# Substitutions in a minibinder against a glutaredoxin domain

The binder covers a patch of loops and neighbouring helix and strand, rich in aromatic residues and glycines, on a glutaredoxin domain-containing protein from Pseudomonadota. Structures are modelled, and every effect on binding comes from calculation rather than experiment.

Target: MRVALALLLGLSSMGLTAQDFFASPQTDTPIVADDPVPAAFRERLHEPKVVLFSASWCDYCKLVQRQLDAANIAYLNLDIETDPLGKELRPLFPGGDFVPVTIIGDGVIYGADPNRIIALARQ

Starting binder: PSVEERRIMYRNQVERARGRMSFPPKQRKAIDENLDDFIDLVGQLDLTEKEVIREFLRFLDEIKEALKQ

The two are predicted to dock like this:
Amino acid sequence: MRVALALLLGLSSMGLTAQDFFASPQTDTPIVADDPVPAAFRERLHEPKVVLFSASWCDYCKLVQRQLDAANIAYLNLDIETDPLGKELRPLFPGGDFVPVTIIGDGVIYGADPNRIIALARQ
Amino acid sequence: PSVEERRIMYRNQVERARGRMSFPPKQRKAIDENLDDFIDLVGQLDLTEKEVIREFLRFLDEIKEALKQ
């Protein structure tokens, strides 16, 4: 089955110059997105700083959880299938139903990047 | 970079990001079936890596929406 791409590309190409020259082209790690956390998310969940969306079938989620535990980083785990709050809040973020998605303060990390998650959590 | 050079670069960026994500099985299958078309489209645009990943996240939302049928 092929999905017709209904391309509602945002027209953000109008001379916008958001450049992110990280110097080193370390392309093996997921990008830390500077997406603002939606206001609705933090209005619903003021605390804690670190929130992890997960699912029971997600091995990368288990890796992130183990690394957060080992680093003694407090976080709330929200299973997107079994936790009512996880079901409610995951749709506020893009990317369909993929996990893990980690909220750290006002930032979001998409995918399993435990080193960056820990680094940002400790700021 | 040319369109073809961008397609190669953006595919690499998307595959690395996707390699650290877990998807429900039906979504993963639909992503696999449509990824080439997505790369062809974004390769026509001059995007930073962050913008490529953001477009990929939108693509994933479109996949989810299409599967709700």

The binder's first helix and following loop lie along target W57, Y60, F98, V99 and A112. Its third helix crosses target P94 to F98. Each design is compared with the template, the best sequence so far. Substitutions always refer to the binder.

## The second and third helices

E49M+E62Q is predicted to bind better than the start. Both sites are in the third helix: M49 newly grazes target D28, and position 62 shifts its light contact toward target V3 and L5. Binder Q13, R16 and I53 gain contact with target P30. Losing negative charge may suit this acidic and nonpolar stretch. This design becomes the template.

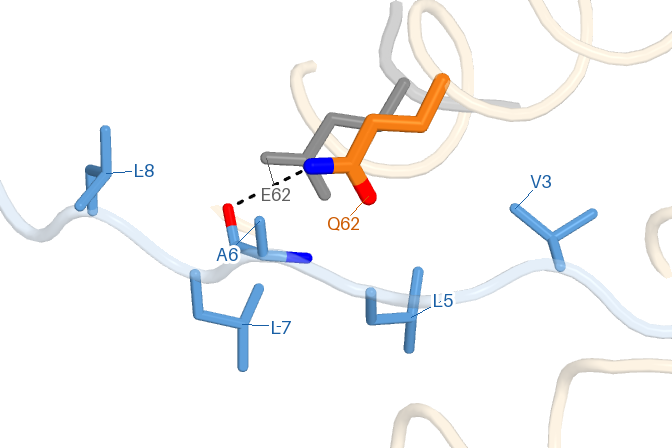
E62Q near target V3, L5 and A6, with the old side chain gray, the new one orange and target residues blue. Throughout, dashed lines are the polar contacts of just the one model drawn; the description keeps to bonds found in a majority of the models.

With N34D+R54K+K64R+A66L, predicted affinity is lower. In the second helix, D34 trades hydrogen bonds to the target backbone for a salt bridge with target R2. In the third, K54 keeps only the bridge to target D35, R64 loses the bridge to D97, and L66 leaves V3. Any of these losses could contribute.

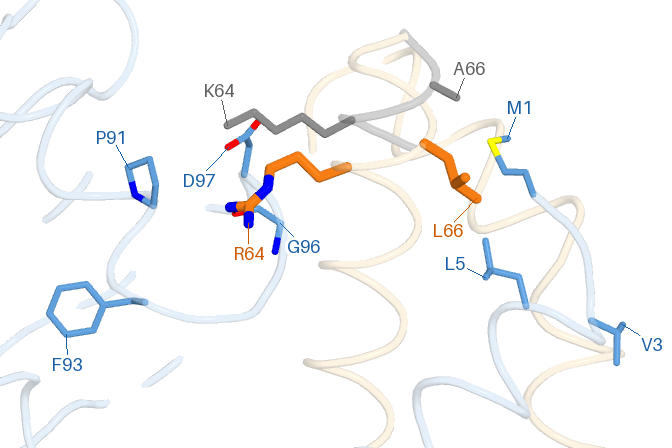
K64R and A66L with target G96, D97, M1 and V3.

Q27T+E55Q is predicted to bind about as well as the template, which stays. The shorter T27, in the second helix, gives up hydrogen bonding to target D97, while position 55 still brushes target L8. The bonds from Q27 appear dispensable.

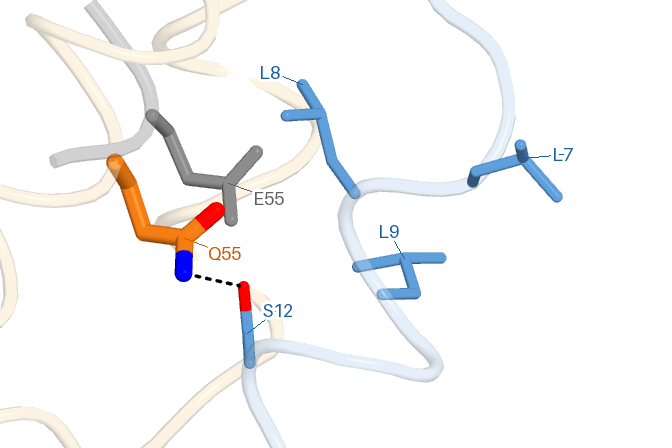
E55Q beside target L7, L8 and L9.

Q27R+E55A also leaves predicted affinity about unchanged. The pose shifts, R27 bonds to the backbone of target G96 instead of D97, and A55 has no lasting contact. Both positions seem tolerant.

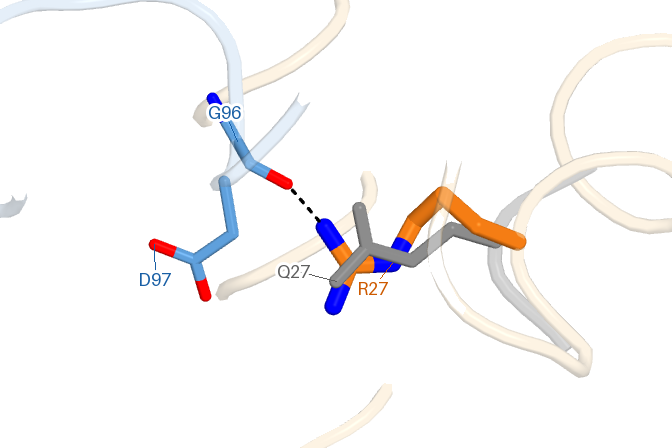
Q27R with target G96 and D97, the old binder overlaid on the new pose.

D61M+A66G is expected to be a weaker binder. D61, in the third helix, hydrogen bonds to the backbone of target G95 and G96, whereas methionine only skims them. G66 loses target V3, and the binder moves. Either the missing polar bonds or glycine's tendency to loosen a helix could be responsible.

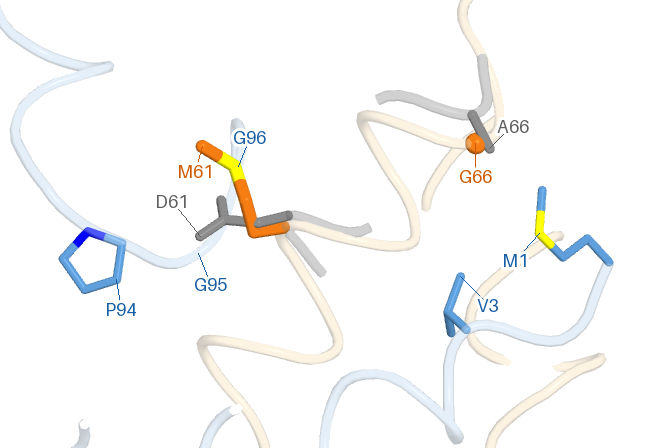
D61M and A66G with target P94, G95, G96 and V3.

## The loop and the third helix

P24R+Q62E makes no appreciable difference to predicted binding. In the loop, R24 keeps proline's contact with target W57 and adds salt bridges to E81 and D97, while E62 rests against target A6. Binder Q13 and R16 lose target P30. The new bridges bring no net gain, perhaps because other losses offset them.

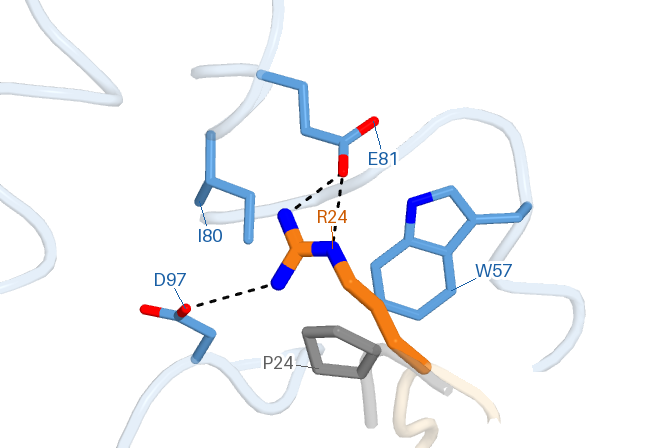
P24R among target W57, E81 and D97.

R58E+K64Q is predicted to diminish binding. Position 58 has no persistent target contact either way. Q64 replaces the salt bridge to target D97 with a hydrogen bond, and binder Q27 loses its hold on that side chain. The missing bridge is a plausible cause, although the charge reversal at 58 may also count.

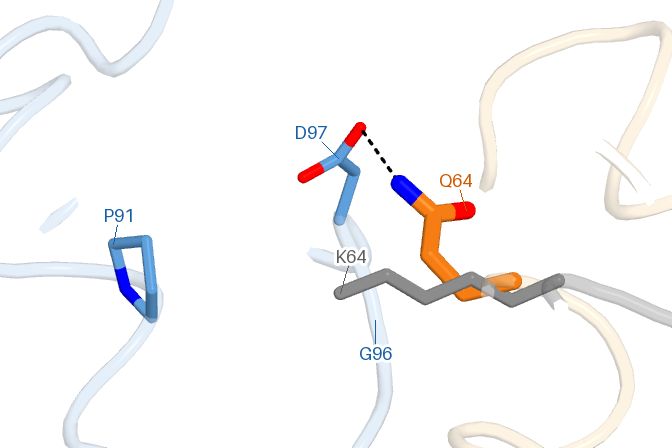
K64Q beside target G96 and D97.

For F23Y+A66L, predicted affinity falls. Loop residue 23 still lies against target F98, and residue 66 against target V3, so the contacts do not explain the decline.

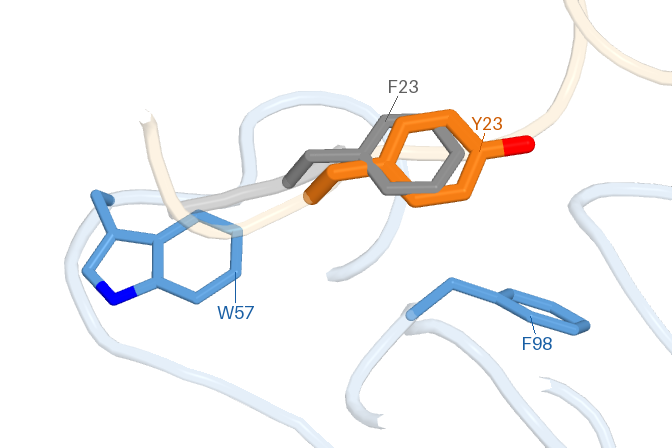
F23Y with target W57 and F98.

R54Q+E55Q+L57Y+R58A is predicted to boost binding and becomes the template. Y57 takes over leucine's contacts with target P94, G95, F98 and Y110, where a broad ring may fit the proline and aromatic surfaces well. The other substituted sites, also in the third helix, make no lasting contact. The pose shifts, and the gain comes despite losing R54's salt bridges to target D34 and D35 and contacts with P30. No single substitution can be credited.

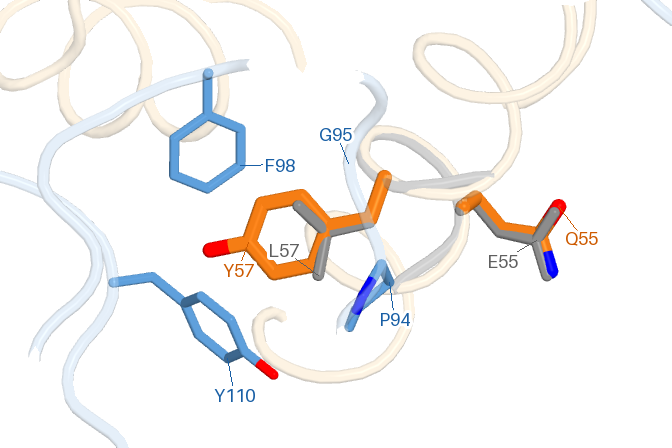
L57Y and E55Q with target P94, G95, F98 and Y110, the old binder overlaid on the new pose.

S22M+F23Y is expected to bind much like the new template and is not kept. M22 preserves serine's backbone hydrogen bond to target V99 and extends its contacts from W57 and C58 to D59 and Y60. Y23 stays against target F98. Touching more of the target does not necessarily help.

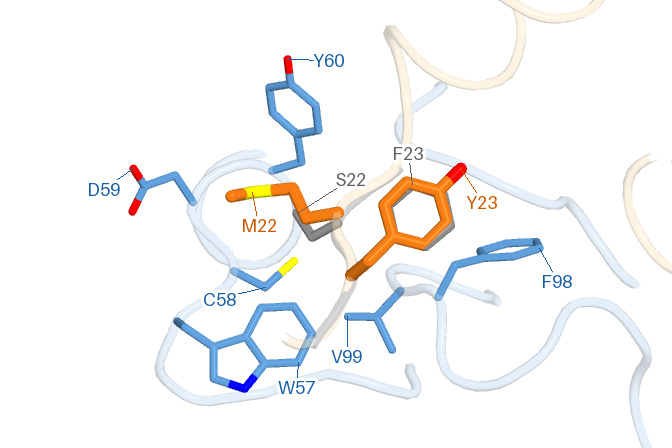
S22M and F23Y with target W57 to Y60, F98 and V99, the old binder overlaid on the new pose.

## Aromatic contacts and the periphery

R16Q+Y57P is predicted to bind far worse. Position 16, in the first helix, is clear of the target before and after. P57 retains target P94 but loses G95, F98 and Y110. Proline also lacks the backbone NH that a helix needs, so it probably harms both packing and fold.

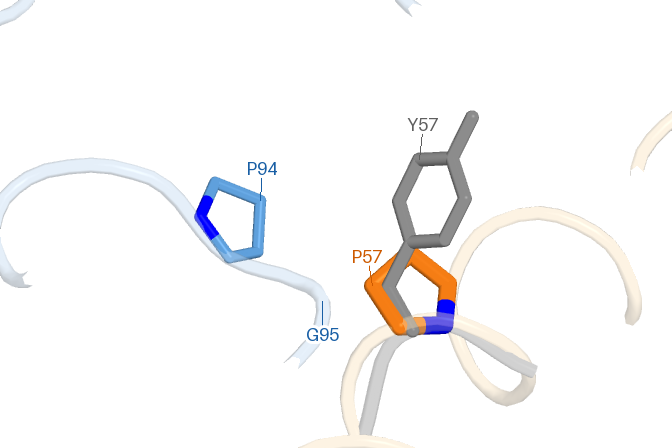
Y57P beside target P94 and G95, the old binder overlaid on the new pose.

Predicted affinity is lower with F23M+N34L. M23 still meets target F98, and L34 newly touches target M1, but the pose shifts and binder Y57 loses F98. A ring at 23 may help organize the packing around that phenylalanine.

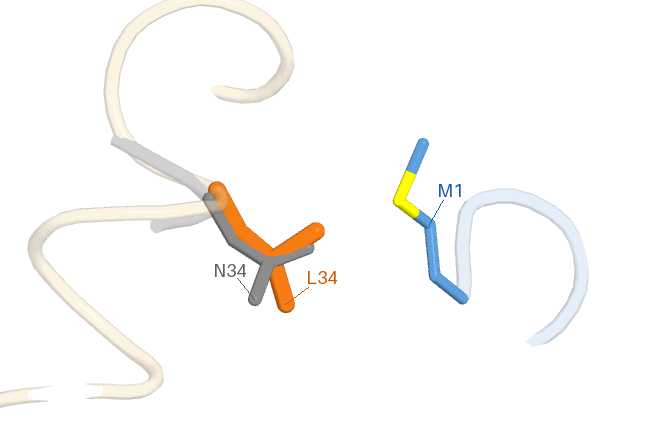
N34L near target M1, the old binder overlaid on the new pose.

E33K+L67F is expected to be a stronger binder and is carried forward as the template. Neither site, in the second and third helices respectively, has a stable target contact before or after. Binder P25 gains contact with target W57, while Q27 loses part of its contact with D97. The benefit may be indirect, through charge or internal packing.

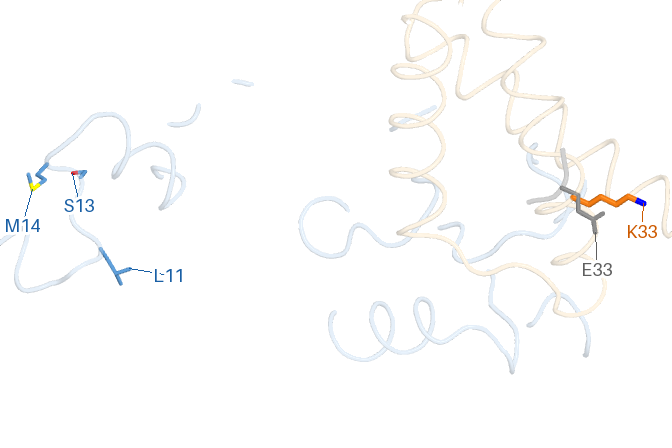
E33K with target L11, S13 and M14.

## The end of the first helix

R20D+M21Q is predicted to diminish binding sharply. R20 lies against target G111 and A112 and shares a backbone hydrogen bond with A112. D20 keeps only that bond, Q21 still touches target F98, and the pose moves. A short acid near target D113 and a polar group against F98 both seem poor matches.

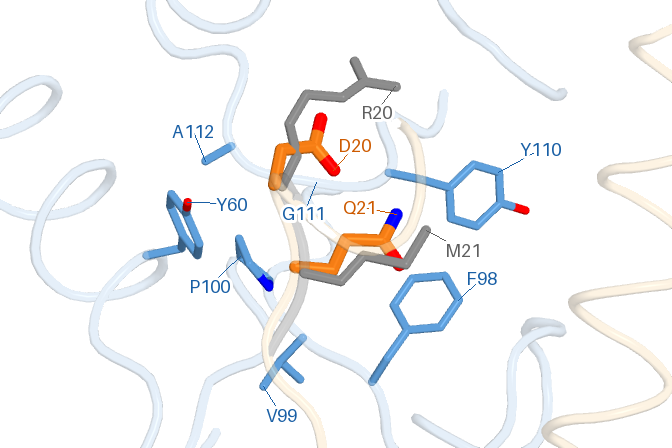
R20D and M21Q with target F98, G111 and A112, the old binder overlaid on the new pose.

R20D+Y57E is also expected to be a much weaker binder. No reliable pose emerges, so new contacts cannot be described. Acids replace the residues that covered target G111 and A112 and the patch around F98, where burying charge would probably be costly.

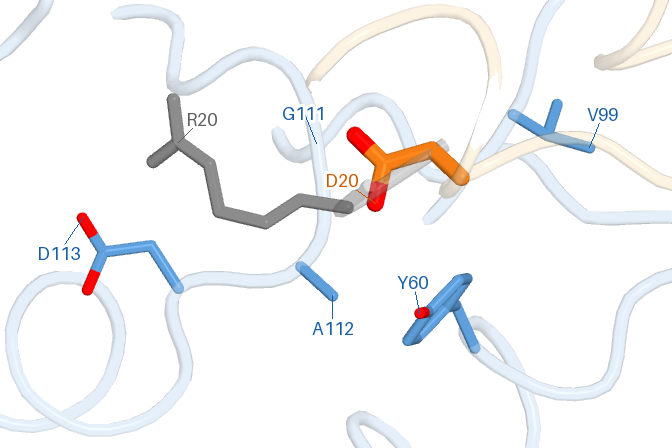
R20D with target G111, A112 and D113, the variant overlaid on the template's pose.

With R20M+P24G, predicted affinity is far lower. In a shifted pose, M20 keeps the backbone bond but leans on target I31 and D113 instead of G111 and A112. G24 loses target D97 and only grazes W57, which binder P25 also leaves. A more flexible loop may add to the cost of losing arginine.

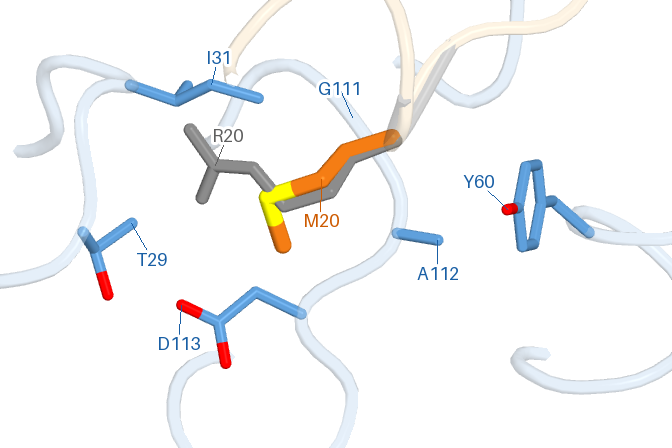
R20M with target I31, A112 and D113, the old binder overlaid on the new pose.

R20F+Y57L is predicted to bind worse. F20 holds target A112 but not G111, and binder P25 loses target W57. L57 keeps tyrosine's partners and adds a backbone bond to target G95. The decline fits a preference for arginine at 20, tyrosine at 57, or both.

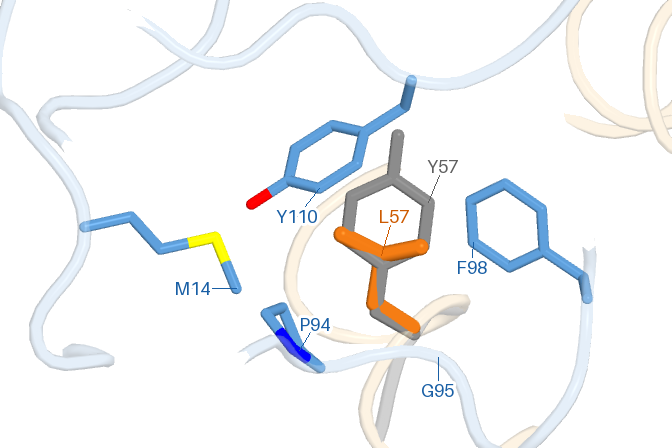
Y57L with target P94, G95, F98 and Y110, the old binder overlaid on the new pose.

R20H+P24K+T48S+F67L is predicted to bind much worse. H20 likewise keeps target A112 and loses G111. K24 stays on target W57 and trades D97 for a salt bridge to E81, while binder P25 loses W57. Loop position 48 and position 67 remain out of contact. Every replacement of R20 loses the G111 contact or a reliable pose, suggesting that arginine's reach matters, though none is tested alone.

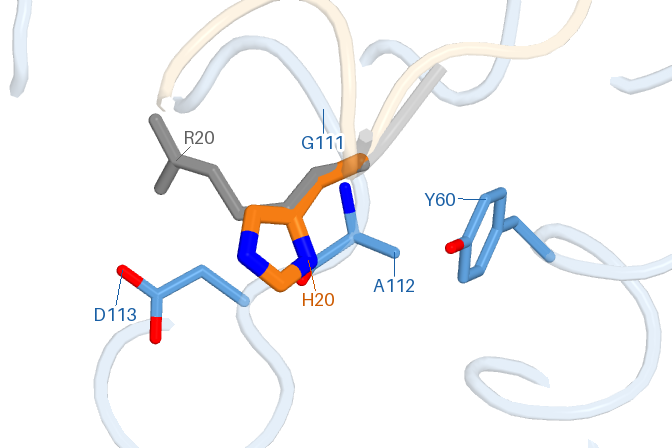
R20H with target Y60, G111, A112 and D113.

## What the target asks of a binder

The best design carries E33K+E49M+R54Q+E55Q+L57Y+R58A+E62Q+L67F. It has a confidently modelled interface and is predicted to bind far better than the start.

Final binder: PSVEERRIMYRNQVERARGRMSFPPKQRKAIDKNLDDFIDLVGQLDLTMKEVIQQFYAFLDQIKEAFKQ

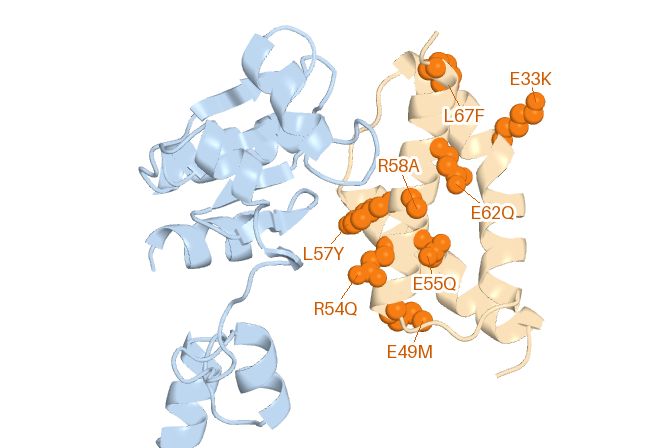
The final complex, with the target pale blue, the binder pale orange and side chains that differ from the start as orange spheres.

The predictions favor arginine at binder position 20, against target G111 and A112, with backbone bonds from positions 20 and 22 to target A112 and V99. They favor retaining nonpolar M21 and aromatic F23 against target F98, and prolines at 24 and 25 against target W57, although arginine is tolerated at 24.

In the third helix, they favor tyrosine at 57 over target P94, G95, F98 and Y110, supported by binder L60, which was never varied. Aspartate at 61 bonds to the target's glycine backbone, and lysine at 64 pairs with target D97. Positions 22, 27 and 55 appear more permissive.

Substitutions to avoid include replacing R20, proline or an acid at 57, glycine at 24, and breaking the polar contacts at 61 and 64. Extra peripheral salt bridges show no predicted advantage. Because substitutions always come in groups, these preferences remain inferences.